The target is eukaryotic translation initiation factor 5A.

Target sequence: MAANSFDDETEFDDETDFDLTSGAGASSTYPVQCSALRKNGYVVIKGRPCKIVAISTSKTGEVHLVGVDIFTSKKLEDLSPSTYNMDVPNVTYTEYSLISIDDGFLSLLTDSGSTKDDVKLPEGELGQKIQADFEDGKELLITIAASMGEEGATSYK

Starting binder sequence: QSGEEIFEEILERMESGENGKEAFELFFELVANNPEMQEVFDRLKNEERYDKFLALWRAIMAQ

Modelled complex:
């Protein structure tokens, strides 16, 4: 009795995970030796995508990193041996024209002519300046950062 | 002696200030060369006490 002949139905679980999505740059991060990190580059600290603003190496080979969370602007620090593998996030920046601000969300014009409206107006000073300048009738280009499954307005001009 | 017990002893020496720099250097030598210590350090980086560890390191380096 081969009732388990179809028990290898698990063949569908491996292939779905490792097909084109796993090999197509779907990774949100990639590994880099700590010694290869540079100021103005990026690194993940405590699960957050950070821009490196300071880096130093001790006499014994430990690398001290100071990074700024690209979404919250919170300062984070890390300390690792120079040979340690660190995660570097993929970060993309896209500029959009601001069309309106509706219920605390930005309505943005994409290059295709469609509207992107799933990004919140940032809290704090950035969001206040965006709203004030927009209400003054200024034409604004909003920079949206995307990294590690998160999007947010990070600057404007 | 487990990697976590070694870490706790090293942390205590860093807190006391007695031979703290040497304890810190030993810890990172172990992290560089010992997979069990690497796993301990990776877990530490995801814990709230990691900020305490960094503060202790900064205090030691300022001496």

All structures and effects on binding described here are computed, not measured.

## Trial 1

F28W and D51Y are made in the starting binder, which serves as the first template. F28 rests against target E62, L79 and P81, and D51 forms a salt bridge with target K46. The variant ranks lower. W28 adds contact with target S80 and Y51 hydrogen-bonds to K46, but the salt bridge is gone, as is the hydrogen bond from binder Y50 to target D78. These losses may outweigh the added aromatic surface.

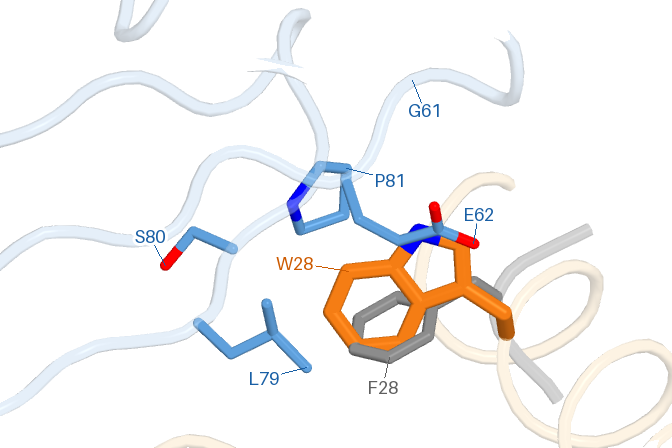
F28W near target E62, L79, S80 and P81, with the old side chain gray, the new one orange and target residues blue. The close-ups each come from a single predicted structure, whose polar contacts are dashed; the text follows the consensus of the predictions, so the two can differ.

## Trial 2

F53V and L54F alter neighbors in helix 4, where F53 grazes target L79 and L54 lies against target E77 and L79. The pair ranks far worse, and no reliable complex is predicted. Phenylalanine may crowd position 54, or valine may weaken the binder's core.

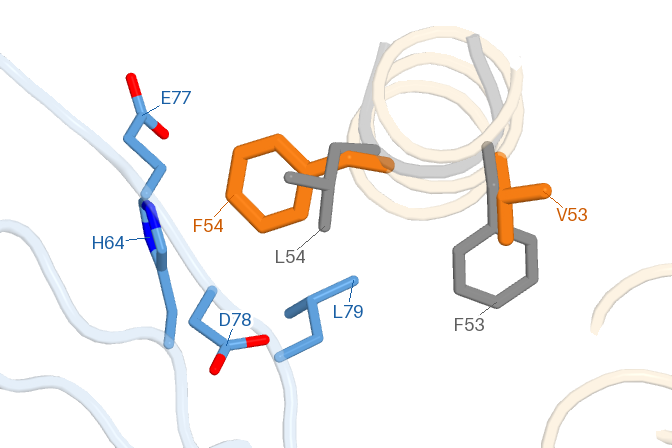
L54F and F53V near target H64, E77, D78 and L79.

## Trial 3

L54K alone replaces the leucine touching target E77 and L79. Predicted affinity falls sharply, and the binding mode becomes uncertain. Although acidic residues lie nearby, a charged side chain is probably a poor cover for hydrophobic L79.

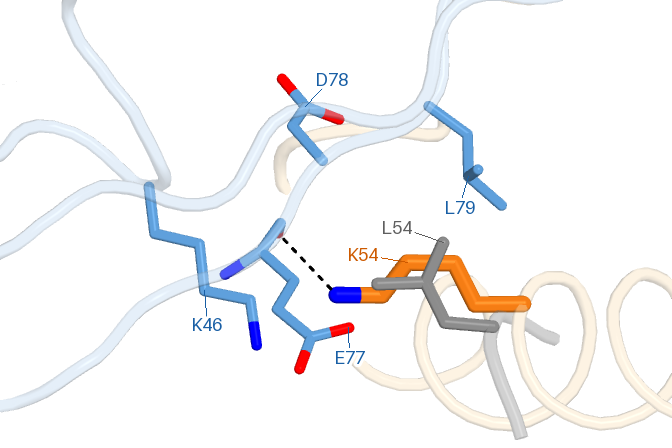
L54K near target K46, E77, D78 and L79.

## Trial 4

N46M changes a helix 3 residue that has no persistent contact with the target. The mutant outperforms the template in silico by a wide margin and replaces it. Binder M46 lies against target K46, and binder K45 packs more against target D78, while binder F24 loses its contacts. The flexible, nonpolar methionine likely suits the hydrocarbon portion of the lysine side chain.

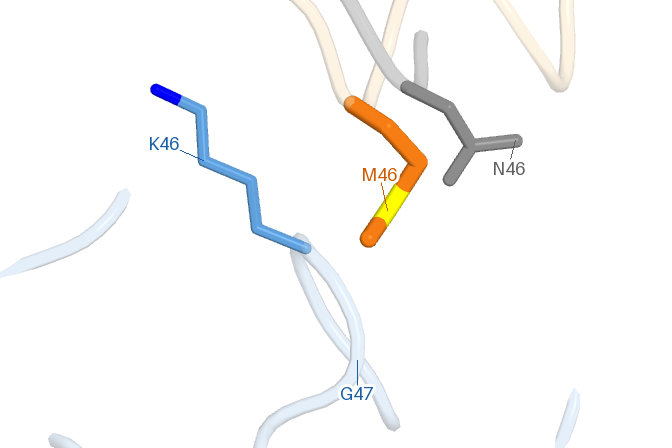
N46M near target K46 and G47.

## Trial 5

W57F shrinks a helix 4 ring that contacts target H64 and L79. The design ranks much lower. F57 retains only L79, suggesting that a small ring without a polar group engages too little of the target's strands.

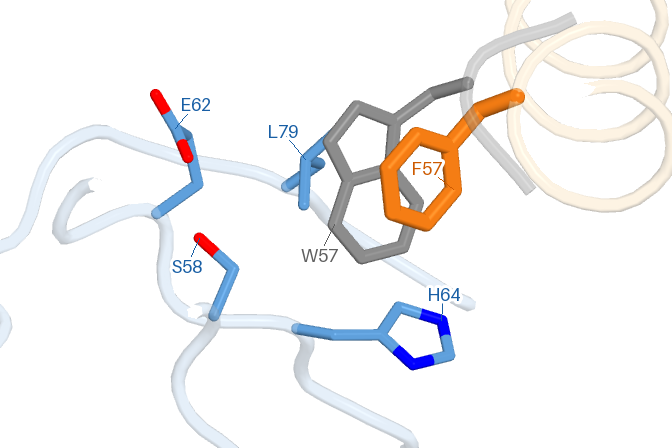
W57F near target S58, E62, H64 and L79.

## Trial 6

D42S is combined with F53Y. D42 hydrogen-bonds to target Y84, whereas F53 only brushes target L79. Together they underperform in silico. S42 scarcely reaches Y84, Y53 makes no lasting contact, and binder Q38 loses its backbone hydrogen bond to Y84. A looser hold on this tyrosine is a plausible cause, though F53Y may contribute.

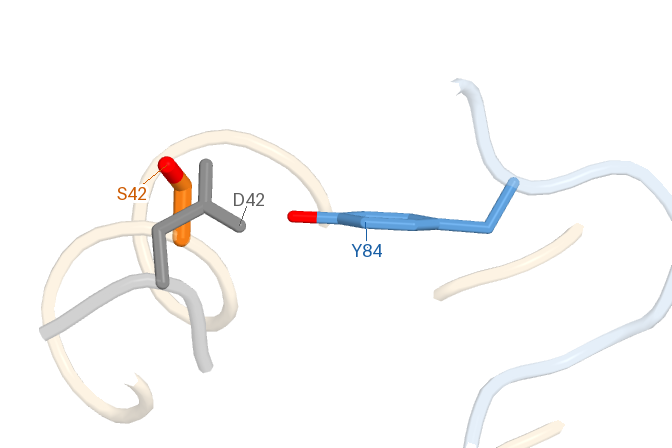
D42S near target Y84.

## Trial 7

F41Y accompanies L54K, altering the residues that meet target Y84 and target E77 and L79, respectively. The result is a far worse ranking, with no dependable bound structure. L54K had this effect alone, so little can be learned here about F41Y.

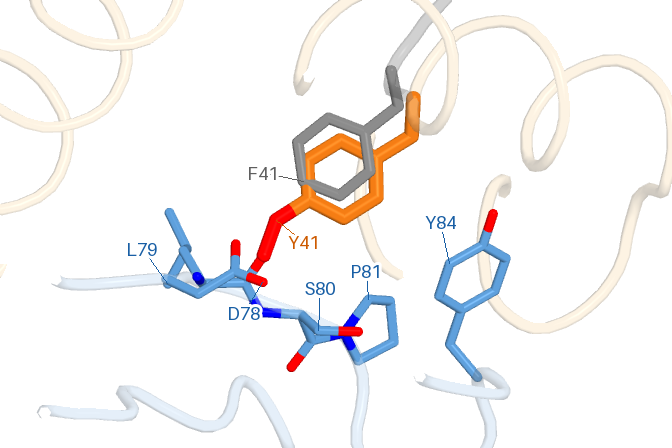
F41Y near target D78, L79, S80, P81 and Y84.

## Trial 8

M46R replaces the methionine lying along target K46. Predicted affinity falls. R46 finds no stable partner, perhaps because its positive charge is repelled by the lysine.

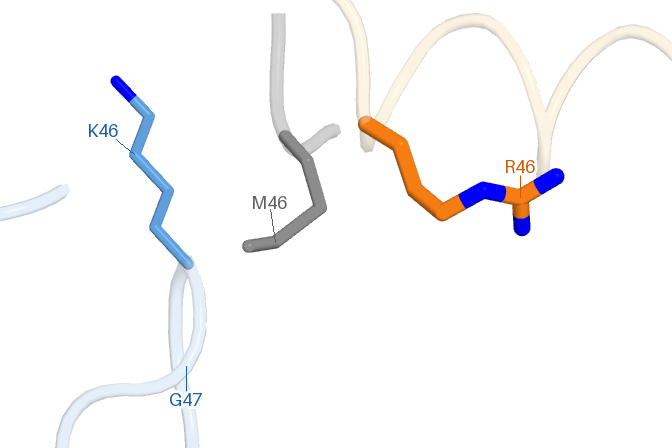
M46R near target K46 and G47.

## Trial 9

E25P and F41E affect residues touching target T60 and Y84, respectively. This variant ranks far lower and cannot be placed on the target with confidence. Proline may distort helix 2, and glutamate puts a charge where an aromatic ring sat; either could be responsible.

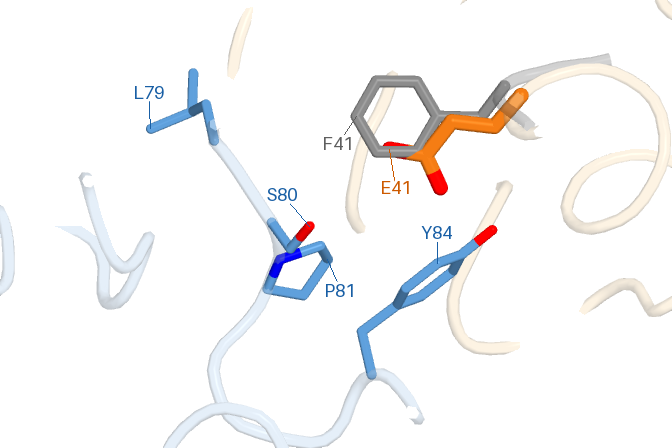
F41E, overlaid on the template's pose, near target L79, S80, P81 and Y84.

## Trial 10

F41Y is now paired with R58L. F41 contacts target Y84, and R58 forms a salt bridge with target E77. The combination ranks higher and becomes the template. Y41 hydrogen-bonds to the backbone of target L79, while L58 gives up the salt bridge to rest on target H64, and binder W57 shifts from H64 toward target E62. Satisfying a backbone polar group and adding nonpolar contact could both help, but their contributions are not separated.

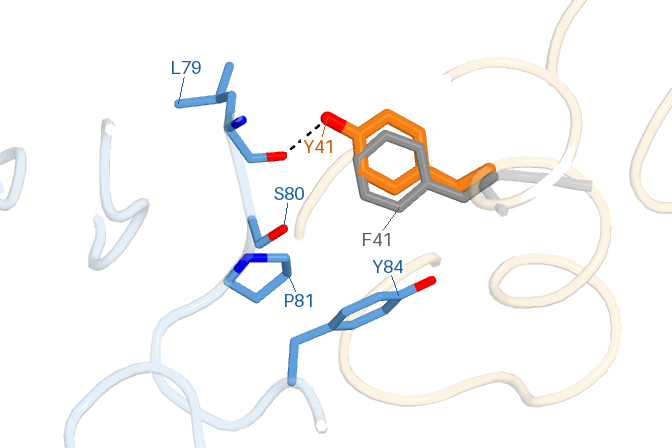
F41Y near target L79, S80, P81 and Y84.

## Trial 11

D42I and W57Y are introduced together. D42 hydrogen-bonds to and leans on target Y84, while W57 covers target S58, E62 and L79. Predicted affinity drops steeply. Y57 forms hydrogen bonds to S58 and E62, but I42 loses Y84, and the backbone hydrogen bond to that tyrosine passes from binder Q38 to V31. Removing the aspartate may be the costlier change.

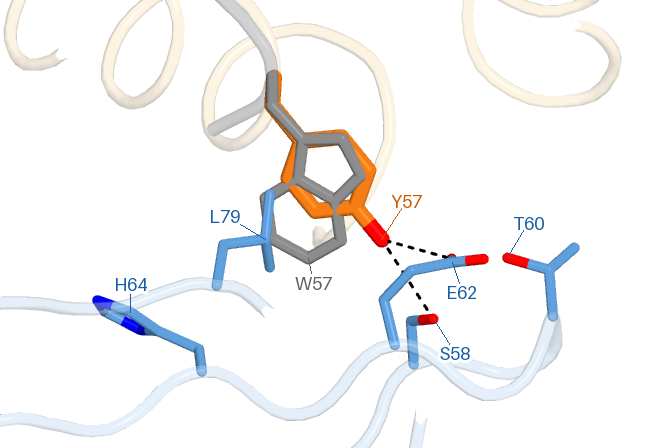
W57Y near target S58, T60, E62, H64 and L79.

## Trial 12

W57Y returns with A32L, which enlarges a helix 2 residue touching target P81; W57 again starts against target S58, E62 and L79. The ranking is essentially unchanged, and the template stays. L32 keeps P81, although binder V31 loses it, and Y57 again hydrogen-bonds to S58 and E62. These bonds may compensate for the smaller ring. The contrast with trial 11 points to D42I as the main liability there.

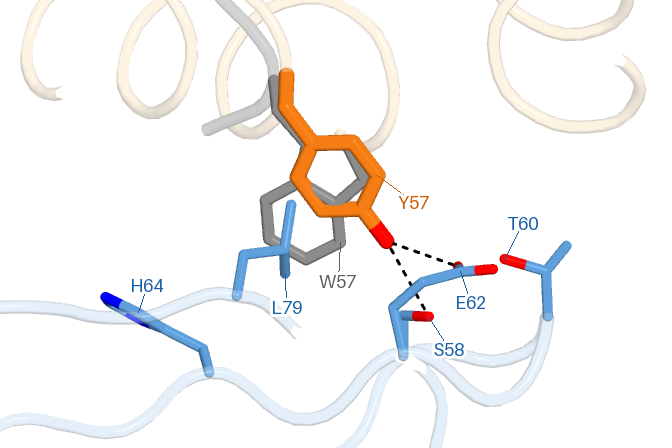
W57Y near target S58, T60, E62, H64 and L79.

## Trial 13

F24I changes a helix 2 residue that no longer contacts the target consistently, and L54I reshapes the side chain against target E77 and L79. This design ranks better, and both mutations are carried forward. I24 only skims target E62, whereas I54 adds target D78 to its contacts. Binder W57 regains target H64, and binder K45 gains a backbone hydrogen bond to target K46. Isoleucine may fit position 54 more closely, though neither mutation is tested alone.

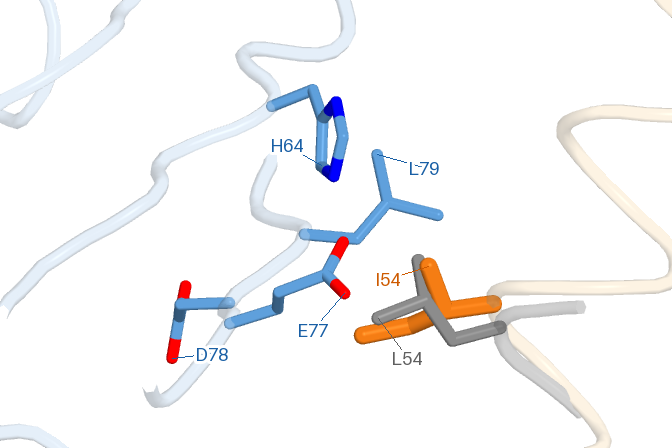
L54I near target H64, E77, D78 and L79.

## Trial 14

A32F and D42M replace the alanine against target P81 and the aspartate bonded to target Y84. The variant underperforms heavily in silico. F32 touches target T83 instead of P81, and M42 contacts Y84 without a hydrogen bond. Binder V31 also loses P81, and binder Q38 its bond to Y84. The larger side chains seem to disturb the fit around this part of the target.

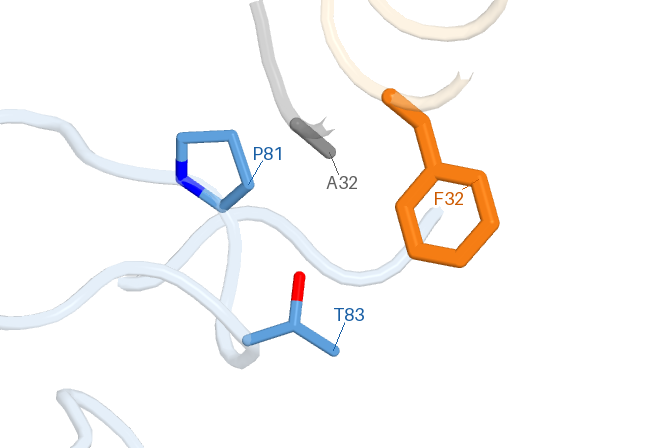
A32F near target P81 and T83.

## Trial 15

F28H is combined with D42F. F28 spans target E62, L79 and P81, and D42 hydrogen-bonds to target Y84. The pair ranks much worse, leaving no trustworthy model of the complex. A more polar ring over L79 and P81, a bulky one beside Y84, or both may be to blame.

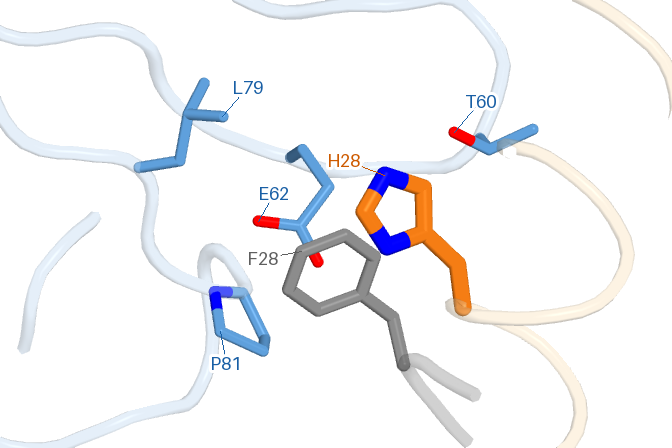
F28H near target T60, E62, L79 and P81.

## Trial 16

D42A alone removes the carboxylate that hydrogen-bonds to target Y84. It ranks lower. A42 has no sustained contact, binder Q38 loses its bond to Y84, and binder V31 and A32 come away from target P81. This single change suggests that the aspartate also steadies the surrounding contacts.

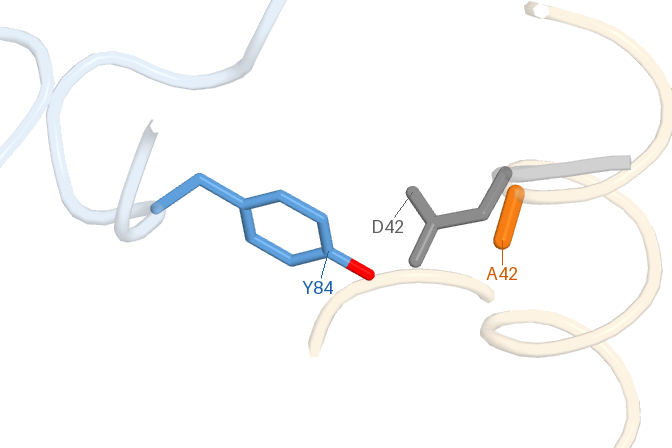
D42A near target Y84.

## Trial 17

I54P replaces the isoleucine resting on target E77, D78 and L79. Predicted affinity falls greatly, and no convincing binding mode emerges. Proline probably disrupts helix 4 while removing much of the nonpolar contact.

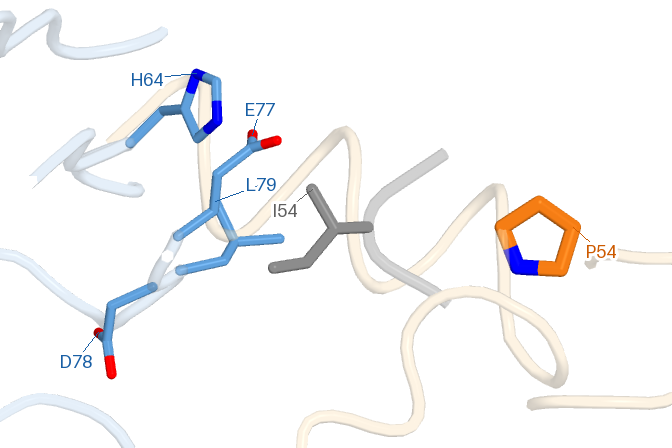
I54P, overlaid on the template's pose, near target H64, E77, D78 and L79.

## Final design

The best design is that of trial 13, carrying F24I, F41Y, N46M, L54I and R58L. It ranks far higher than the starting binder, and its interface is predicted with confidence.

Final binder sequence: QSGEEIFEEILERMESGENGKEAIELFFELVANNPEMQEVYDRLKMEERYDKFIALWLAIMAQ

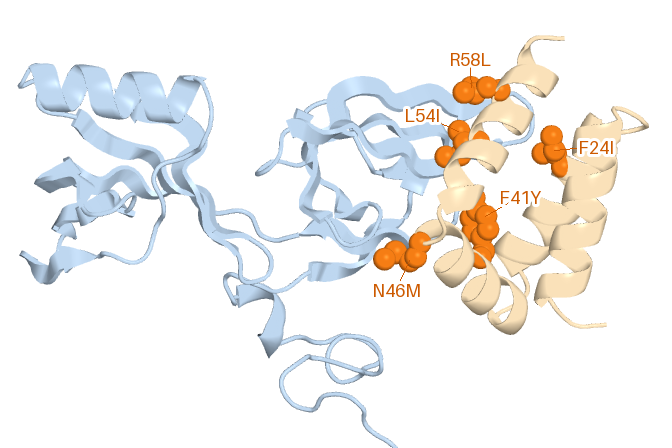
The final complex, with the target pale blue, the binder pale orange and side chains that differ from the start as orange spheres.

The predictions favor nonpolar coverage of target L79 and its neighbors by binder F28, an aliphatic isoleucine or leucine at 54, and W57. Tyrosine at 57 appears tolerable, at least alongside A32L. Binder V31 and A32 cover target P81, and methionine at binder position 46, against target K46, gives the clearest single gain. Y41, bonded to the target's L79 backbone, and L58, on target H64, are favored as a pair.

Among polar contacts, the predictions favor aspartate at binder position 42 for target Y84, since every variant replacing it ranks lower. The final model also keeps salt bridges from binder K45 to target D78 and from binder D51 to target K46, and a hydrogen bond from binder Y50 to the target's L79 backbone, though none is tested in isolation.

The changes to avoid in the binder are lysine or proline at 54, arginine at 46, phenylalanine at 57 and loss of D42. Replacing F28, changing F53 or placing glutamate at 41 also appears unfavorable, but only on evidence from combined mutations.